# Recognition of ribosome-binding factor A by a nanobody

The surface of ribosome-binding factor A, here from an unclassified Candidatus Dependentiae bacterium, mixes nonpolar side chains with polar and charged ones. A nanobody must fit this uneven surface while compensating for the water it strips from polar groups. All structures and binding outcomes here are computed, not measured.

Target sequence: MKSVSEIKRARKESQLQRVVSQLLLEQTLDDPILKGIFVNRAELNPKKTVCTVLFYSELGKEHFEKILQHLILYKPSLRSAIAREVPGRYTPDIVFRYDDQLIKQLALENLIESLKD

Starting nanobody: QVQLVETGGGLVQAGGSLRLSCVASGGRVILLGMGWFRQAPGKERDFVAGIISIGGRTYYQDSVKGRFTISRDNAKNTVYLQMNSLKPEDTAVYYCKALKKTAGSLLDYEPVWGRGTLVTVSS

Numbering is sequential along each chain and follows no antibody scheme. Each trial makes replacements in the template, the best binder so far, and only an improvement is carried forward. The starting design has no reliable modelled pose.

## 1. Ile52→Leu

With Ile52→Leu in CDR2, the binder is predicted to hold the target about as firmly as before. Neither isomer yields a trustworthy complex, and the template stays.

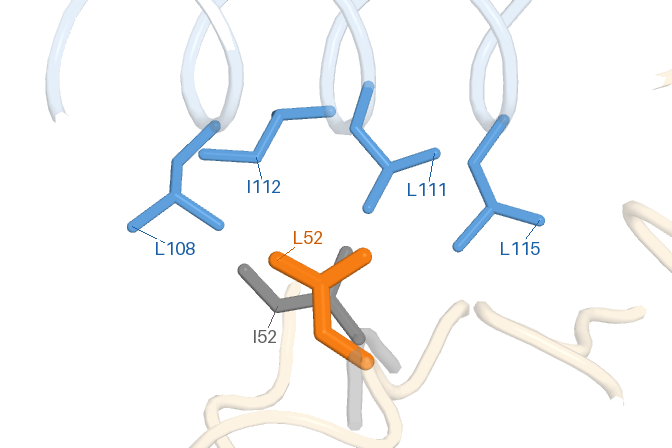
Ile52→Leu near target Leu108, Leu111, Ile112 and Leu115, with the old side chain gray, the new one orange and target residues blue. In every panel, a dashed line is a polar contact in that particular model; the text counts only contacts that most of the models share.

## 2. Tyr109→His

In this model, Tyr109→His in CDR3 appears to leave the binder no better or worse at binding. One polar ring succeeds another, but the pose remains too uncertain to assign contacts.

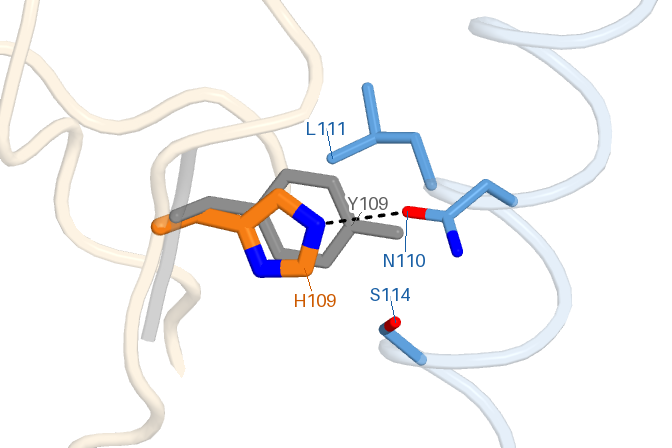
Tyr109→His near target Asn110, Leu111 and Ser114.

## 3. Leu99→Ser/Ala103→Thr

Predicted affinity after Leu99→Ser/Ala103→Thr is reduced. Both replacements put hydroxyl groups into CDR3, but without a dependable pose, contacts cannot explain the decline.

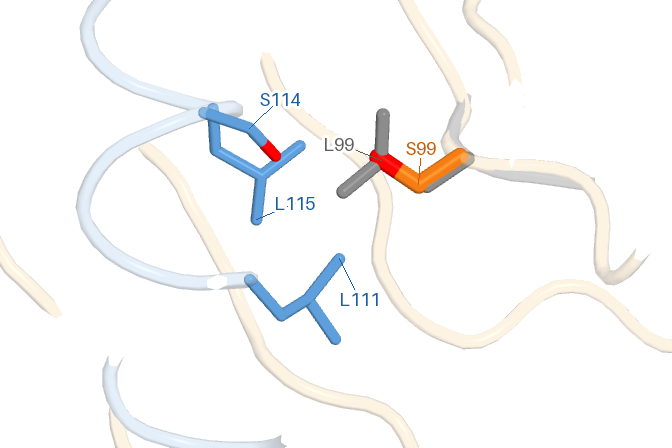
Leu99→Ser near target Leu111, Ser114 and Leu115, with the old binder superposed on the new pose.

## 4. Ile54→Trp

Ile54→Trp in CDR2 likely makes a better binder than the template. A credible pose emerges, with the indole lying against target Tyr56, Glu58, Ala107, Leu108 and Leu111 and hydrogen-bonding to Glu58. A broad ring with a polar NH plausibly suits this mixed patch. The variant becomes the template.

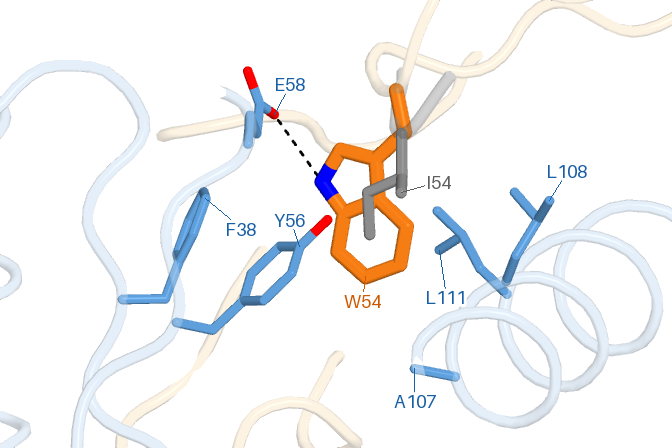
Ile54→Trp among target Phe38, Tyr56, Glu58, Ala107, Leu108 and Leu111.

## 5. Lys101→Ala/Gly104→Leu

The Lys101→Ala/Gly104→Leu variant is predicted to outperform the template by a wide margin. In CDR3, Lys101 rests on target Leu25 and Phe38, whereas alanine only grazes Leu25. Gly104 offers just a backbone hydrogen bond to target Ser21. Leucine makes backbone-to-backbone bonds with Ser21 and Val39 and packs against Ser21, Leu24, Leu25, Ile37 and Phe38.

Filling this nonpolar hollow between helix and strand probably helps, as may withdrawing a charge from beside it, but the effects are not separated. Both replacements enter the template.

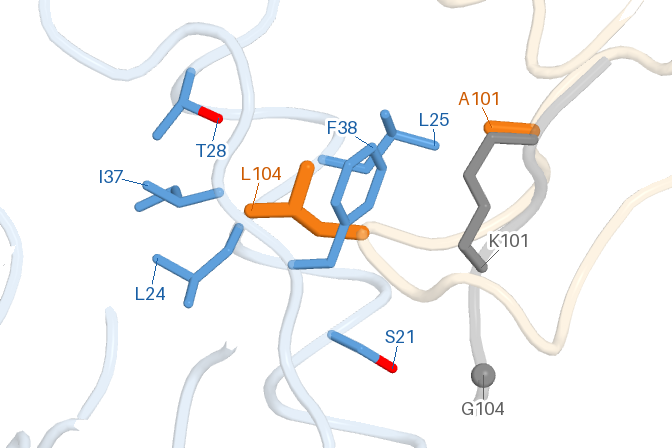
Gly104→Leu and Lys101→Ala near target Ser21, Leu24, Leu25, Ile37 and Phe38, with the old binder superposed on the new pose.

## 6. Ser53→Asn/Trp54→Leu/Gly55→Phe/Leu104→Asn

The sequence containing Ser53→Asn/Trp54→Leu/Gly55→Phe/Leu104→Asn is predicted to bind much more loosely. In CDR2, position 53 stays marginal, Leu54 loses the indole's packing, and Phe55 trades a backbone bond to target Glu58 for contact with target Leu102. Asn104 adds hydrogen bonds to target Thr28 and the backbone of Ile37 and Val39, yet these may not repay burying an amide among nonpolar groups. No single cause is isolated.

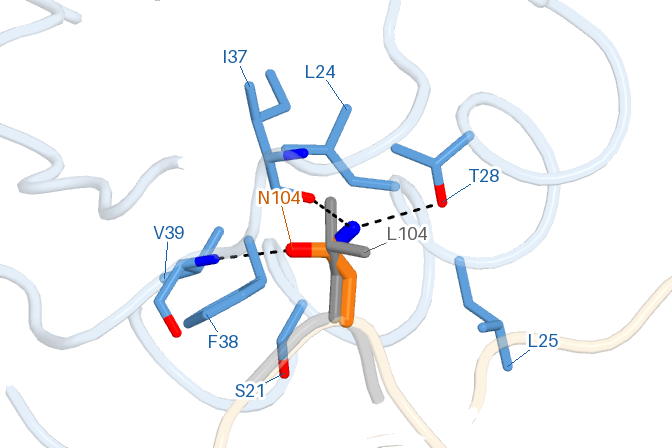
Leu104→Asn among target Leu24, Leu25, Thr28, Ile37, Phe38 and Val39.

## 7. Gly33→Ser/Gly35→Glu/Ile51→Met/Leu104→Val

With Gly33→Ser/Gly35→Glu/Ile51→Met/Leu104→Val, the binder is expected to hold the target far less firmly. No reliable pose survives. The original residues at 33 and 35 in CDR1 and 51 in CDR2 only brush target Leu115. Added bulk and charge near that leucine may interfere, as may shortening residue 104.

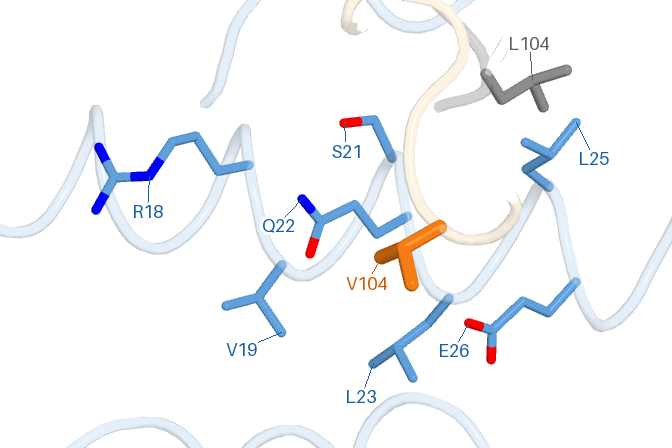
Leu104→Val near target Ser21, Gln22 and Leu25, with the variant superposed on the earlier pose.

## 8. Leu32→Phe/Leu107→Trp

In this model, Leu32→Phe/Leu107→Trp appears to leave the binder worse at binding. Phe32 in CDR1 keeps leucine's partners, target Phe38 and Leu111. Trp107 in CDR3 extends from target Ala107 to Leu106 and Asn110. Meanwhile, the binder's Trp54 loses target Tyr56 and Ser57, and its Gly55 loses the bond to Glu58, suggesting that the larger rings unsettle CDR2.

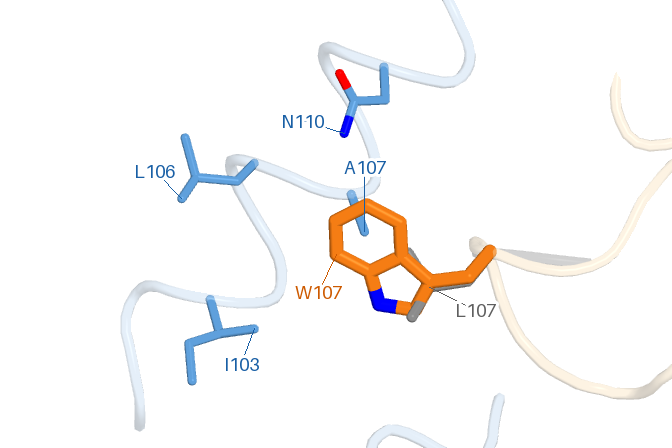
Leu107→Trp beside target Ile103, Leu106, Ala107 and Asn110.

## 9. Leu99→Tyr

Computed affinity after Leu99→Tyr is sharply reduced. This CDR3 leucine nestles against target Leu111, Ser114 and Leu115. Tyrosine hydrogen-bonds to the backbone of the latter two but abandons Leu111, and the binder's Trp54 slips from target Tyr56 and Ser57. A compact aliphatic group apparently fits this helix face better than a long phenol.

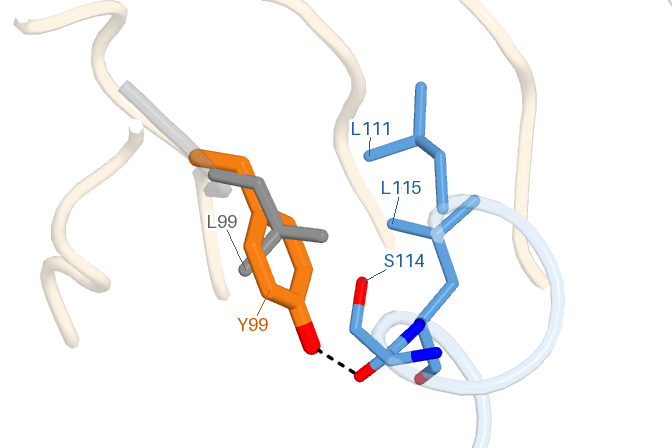
Leu99→Tyr beside target Leu111, Ser114 and Leu115.

## 10. Ile30→Val/Ile52→Met/Leu104→Glu/Ser105→Val

Ile30→Val/Ile52→Met/Leu104→Glu/Ser105→Val likely makes a far poorer binder than the template. In the template, Ile30 of CDR1 packs on target Leu25 and Leu29, Ile52 meets target Leu111 and Ile112, and Ser105 makes only glancing contacts. The variant has no dependable pose. A carboxylate in Leu104's nonpolar hollow is a plausible cause, though unproven.

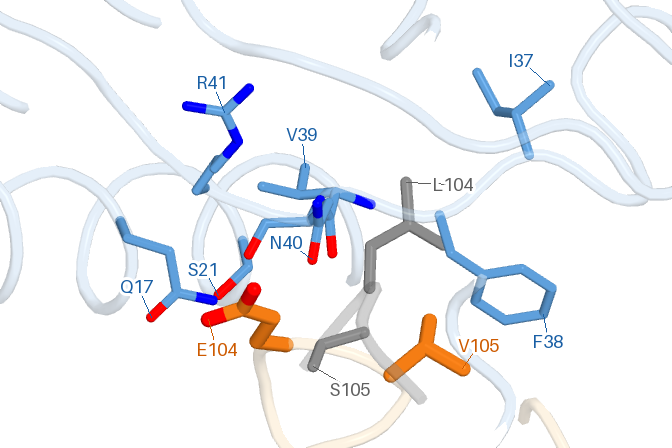
Leu104→Glu and Ser105→Val near target Ser21, Ile37, Phe38 and Val39, with the variant superposed on the earlier pose.

## 11. Ile52→Ala/Tyr59→Trp/Thr102→Ile/Tyr109→Phe

The Ile52→Ala/Tyr59→Trp/Thr102→Ile/Tyr109→Phe variant is predicted to fall far below the template. Ala52 loses target Ile112 and scarcely reaches Leu111. Trp59 in CDR2 keeps Ile112 but exchanges Lys116 for Leu115, while position 102 in CDR3 remains peripheral. Phe109 preserves packing but, lacking the hydroxyl, loses hydrogen bonds to target Ser114 and the Asn110 backbone. The losses at 52 and 109 could both contribute.

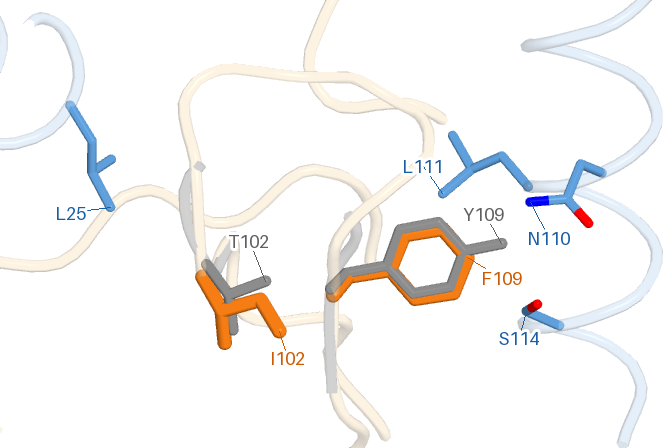
Tyr109→Phe and Thr102→Ile with target Leu25, Asn110, Leu111 and Ser114.

## 12. Leu104→Val

The sequence containing Leu104→Val is expected to bind much more loosely. Valine retains the backbone bonds to target Ser21 and Val39 but no longer packs against Ser21 or Ile37. This lone replacement shows that the side chain matters: shorter and branched nearer the backbone, valine probably underfills the hollow.

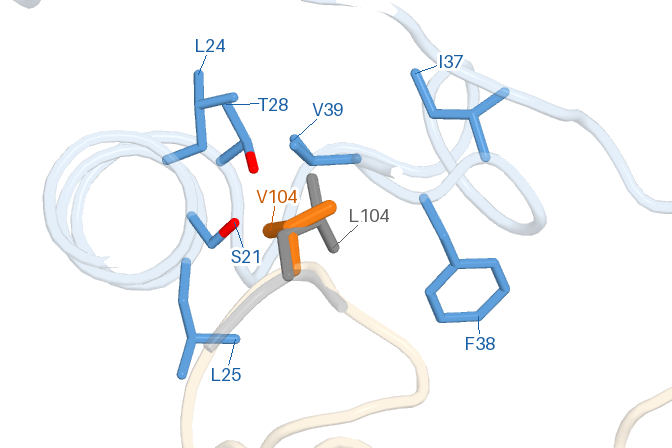
Leu104→Val among target Ser21, Leu24, Leu25, Ile37, Phe38 and Val39.

## 13. Gly35→Arg/Ile51→Gln

With Gly35→Arg/Ile51→Gln, the binder is predicted to hold the target far less firmly. Light contacts with target Leu115 give way to an unreliable pose. As in trial 7, large or polar groups here may crowd that leucine or disturb the nanobody's fold.

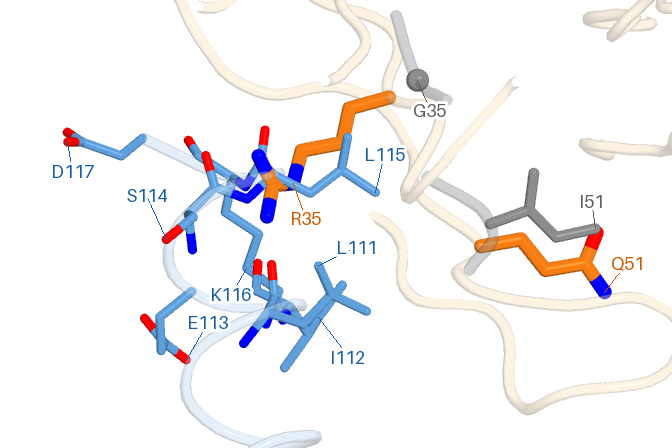
Gly35→Arg and Ile51→Gln near target Ile112, Leu115 and Lys116, with the variant superposed on the earlier pose.

## 14. Trp54→Ile/Leu104→Phe

In this model, Trp54→Ile/Leu104→Phe appears to leave the binder much worse at binding. Ile54 keeps target Phe38 and Glu58 but loses Tyr56, Ser57 and Leu108. Phe104 has the same partners as leucine. A rigid ring might strain the hollow, but the contacts do not establish which replacement is responsible.

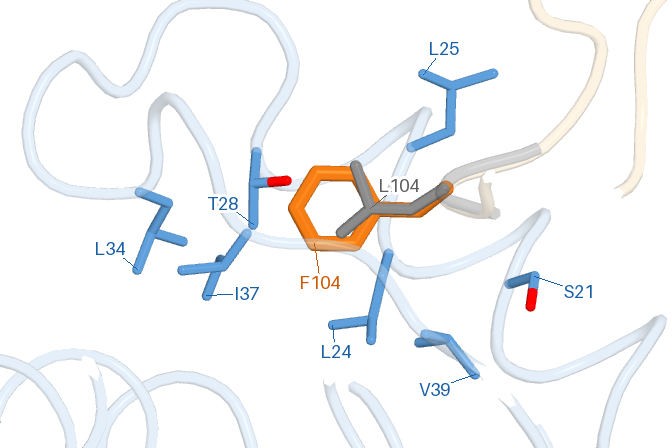
Leu104→Phe among target Ser21, Leu24, Leu25, Ile37 and Val39.

## 15. Gly55→Asp/Ala103→Ile/Leu106→Ile/Tyr109→Phe

Predicted affinity after Gly55→Asp/Ala103→Ile/Leu106→Ile/Tyr109→Phe is greatly reduced. Asp55 loses glycine's backbone bond to target Glu58, perhaps through charge repulsion. In CDR3, Ile103 finds no partners beyond target Ser21 and Gln22, and Ile106 keeps target Phe38 while trading Tyr56 for Ala107 and Leu108. Phe109 again forfeits its hydrogen bonds, and the binder's Lys97 loses its bond to the target Leu115 backbone. Eroded polar contacts may explain the decline.

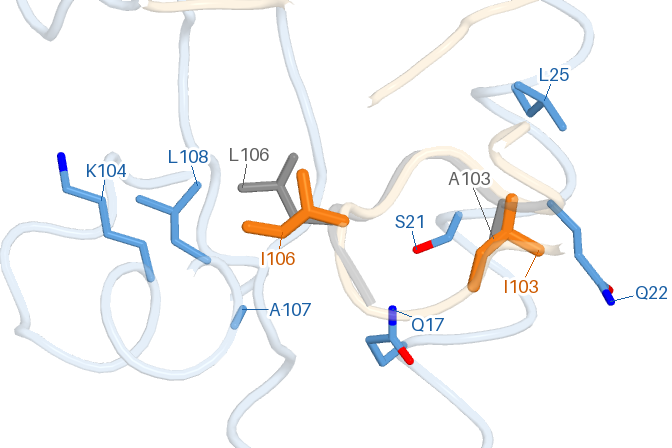
Leu106→Ile and Ala103→Ile with target Ser21, Gln22, Ala107 and Leu108.

## 16. Gly33→Ala/Trp54→Ile/Ser105→Thr/Leu107→Phe

Gly33→Ala/Trp54→Ile/Ser105→Thr/Leu107→Phe likely makes a better binder than the template. Added methyl groups turn glancing contacts into packing, Ala33 on target Leu115 and Thr105 on target Val39. Phe107 keeps target Ala107 and adds Asn40. Ile54 now covers target Phe38, Tyr56, Glu58 and Leu108, although the neighbouring Gly55 loses its backbone bond.

Tryptophan is thus dispensable in this setting, which casts suspicion on Phe104 in trial 14. No replacement earns sole credit, and all four enter the template.

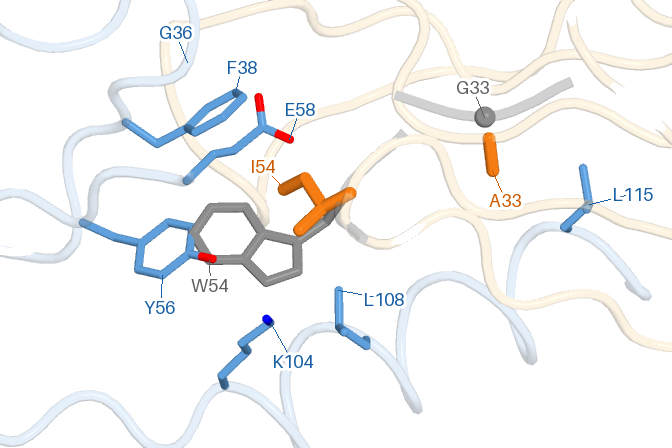
Trp54→Ile and Gly33→Ala with target Phe38, Tyr56, Glu58, Leu108 and Leu115.

## 17. Gly50→Phe/Lys97→Arg

The Gly50→Phe/Lys97→Arg variant is predicted to underperform the template badly. Gly50 in CDR2 only skims target Leu115, whereas phenylalanine presses on Ile112, Leu115 and Lys116. Arg97 in CDR3 keeps lysine's bonds to the target backbone at Ser114 and Leu115 but loses Asp117. The binder's Leu104 also leaves target Ile37, so extra bulk may shift the whole interface.

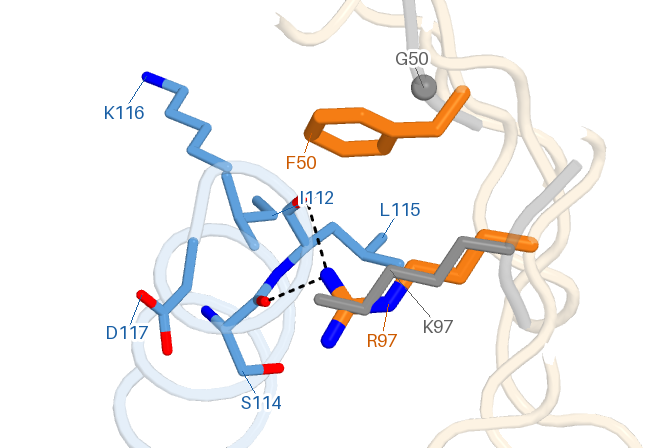
Lys97→Arg and Gly50→Phe near target Ile112, Ser114, Leu115, Lys116 and Asp117.

## What the target asks of a binder

The best design comes from trial 16, with a confidently modelled interface and far better predicted binding than the start.

Final sequence: QVQLVETGGGLVQAGGSLRLSCVASGGRVILLAMGWFRQAPGKERDFVAGIISIGGRTYYQDSVKGRFTISRDNAKNTVYLQMNSLKPEDTAVYYCKALKATALTLFDYEPVWGRGTLVTVSS

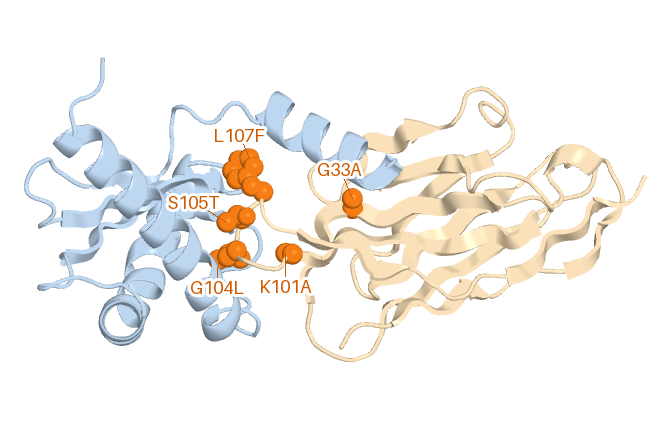
The final complex, with the target pale blue, the binder pale orange and side chains differing from the start as orange spheres.

The predictions favor leucine at binder position 104, with its side chain among target Leu24, Leu25, Ile37 and Phe38 and its backbone bonded to Ser21 and Val39. Nonpolar binder residues 30, 32, 54 and 106 also surround target Phe38, and position 54 accepts isoleucine or tryptophan depending on context.

Along the target's C-terminal helix, they favor aliphatic packing from the binder's Leu99, Ile52 and Ala33 against Leu111, Ile112 and Leu115. The binder's Lys97 and Tyr109 supply hydrogen bonds near the helix end, and its Arg28 forms a salt bridge with target Asp30 at another edge. Ala101, Thr105 and Phe107 are favored only as parts of combinations.

The clearest things to avoid are valine at 104 and tyrosine at 99. Combined replacements also argue against polar or aromatic groups at 104, bulk or charge at 35, 50 and 55, and removal of the hydroxyl at 109. Throughout, the predictions reward close fit more consistently than added size or extra hydrogen bonds.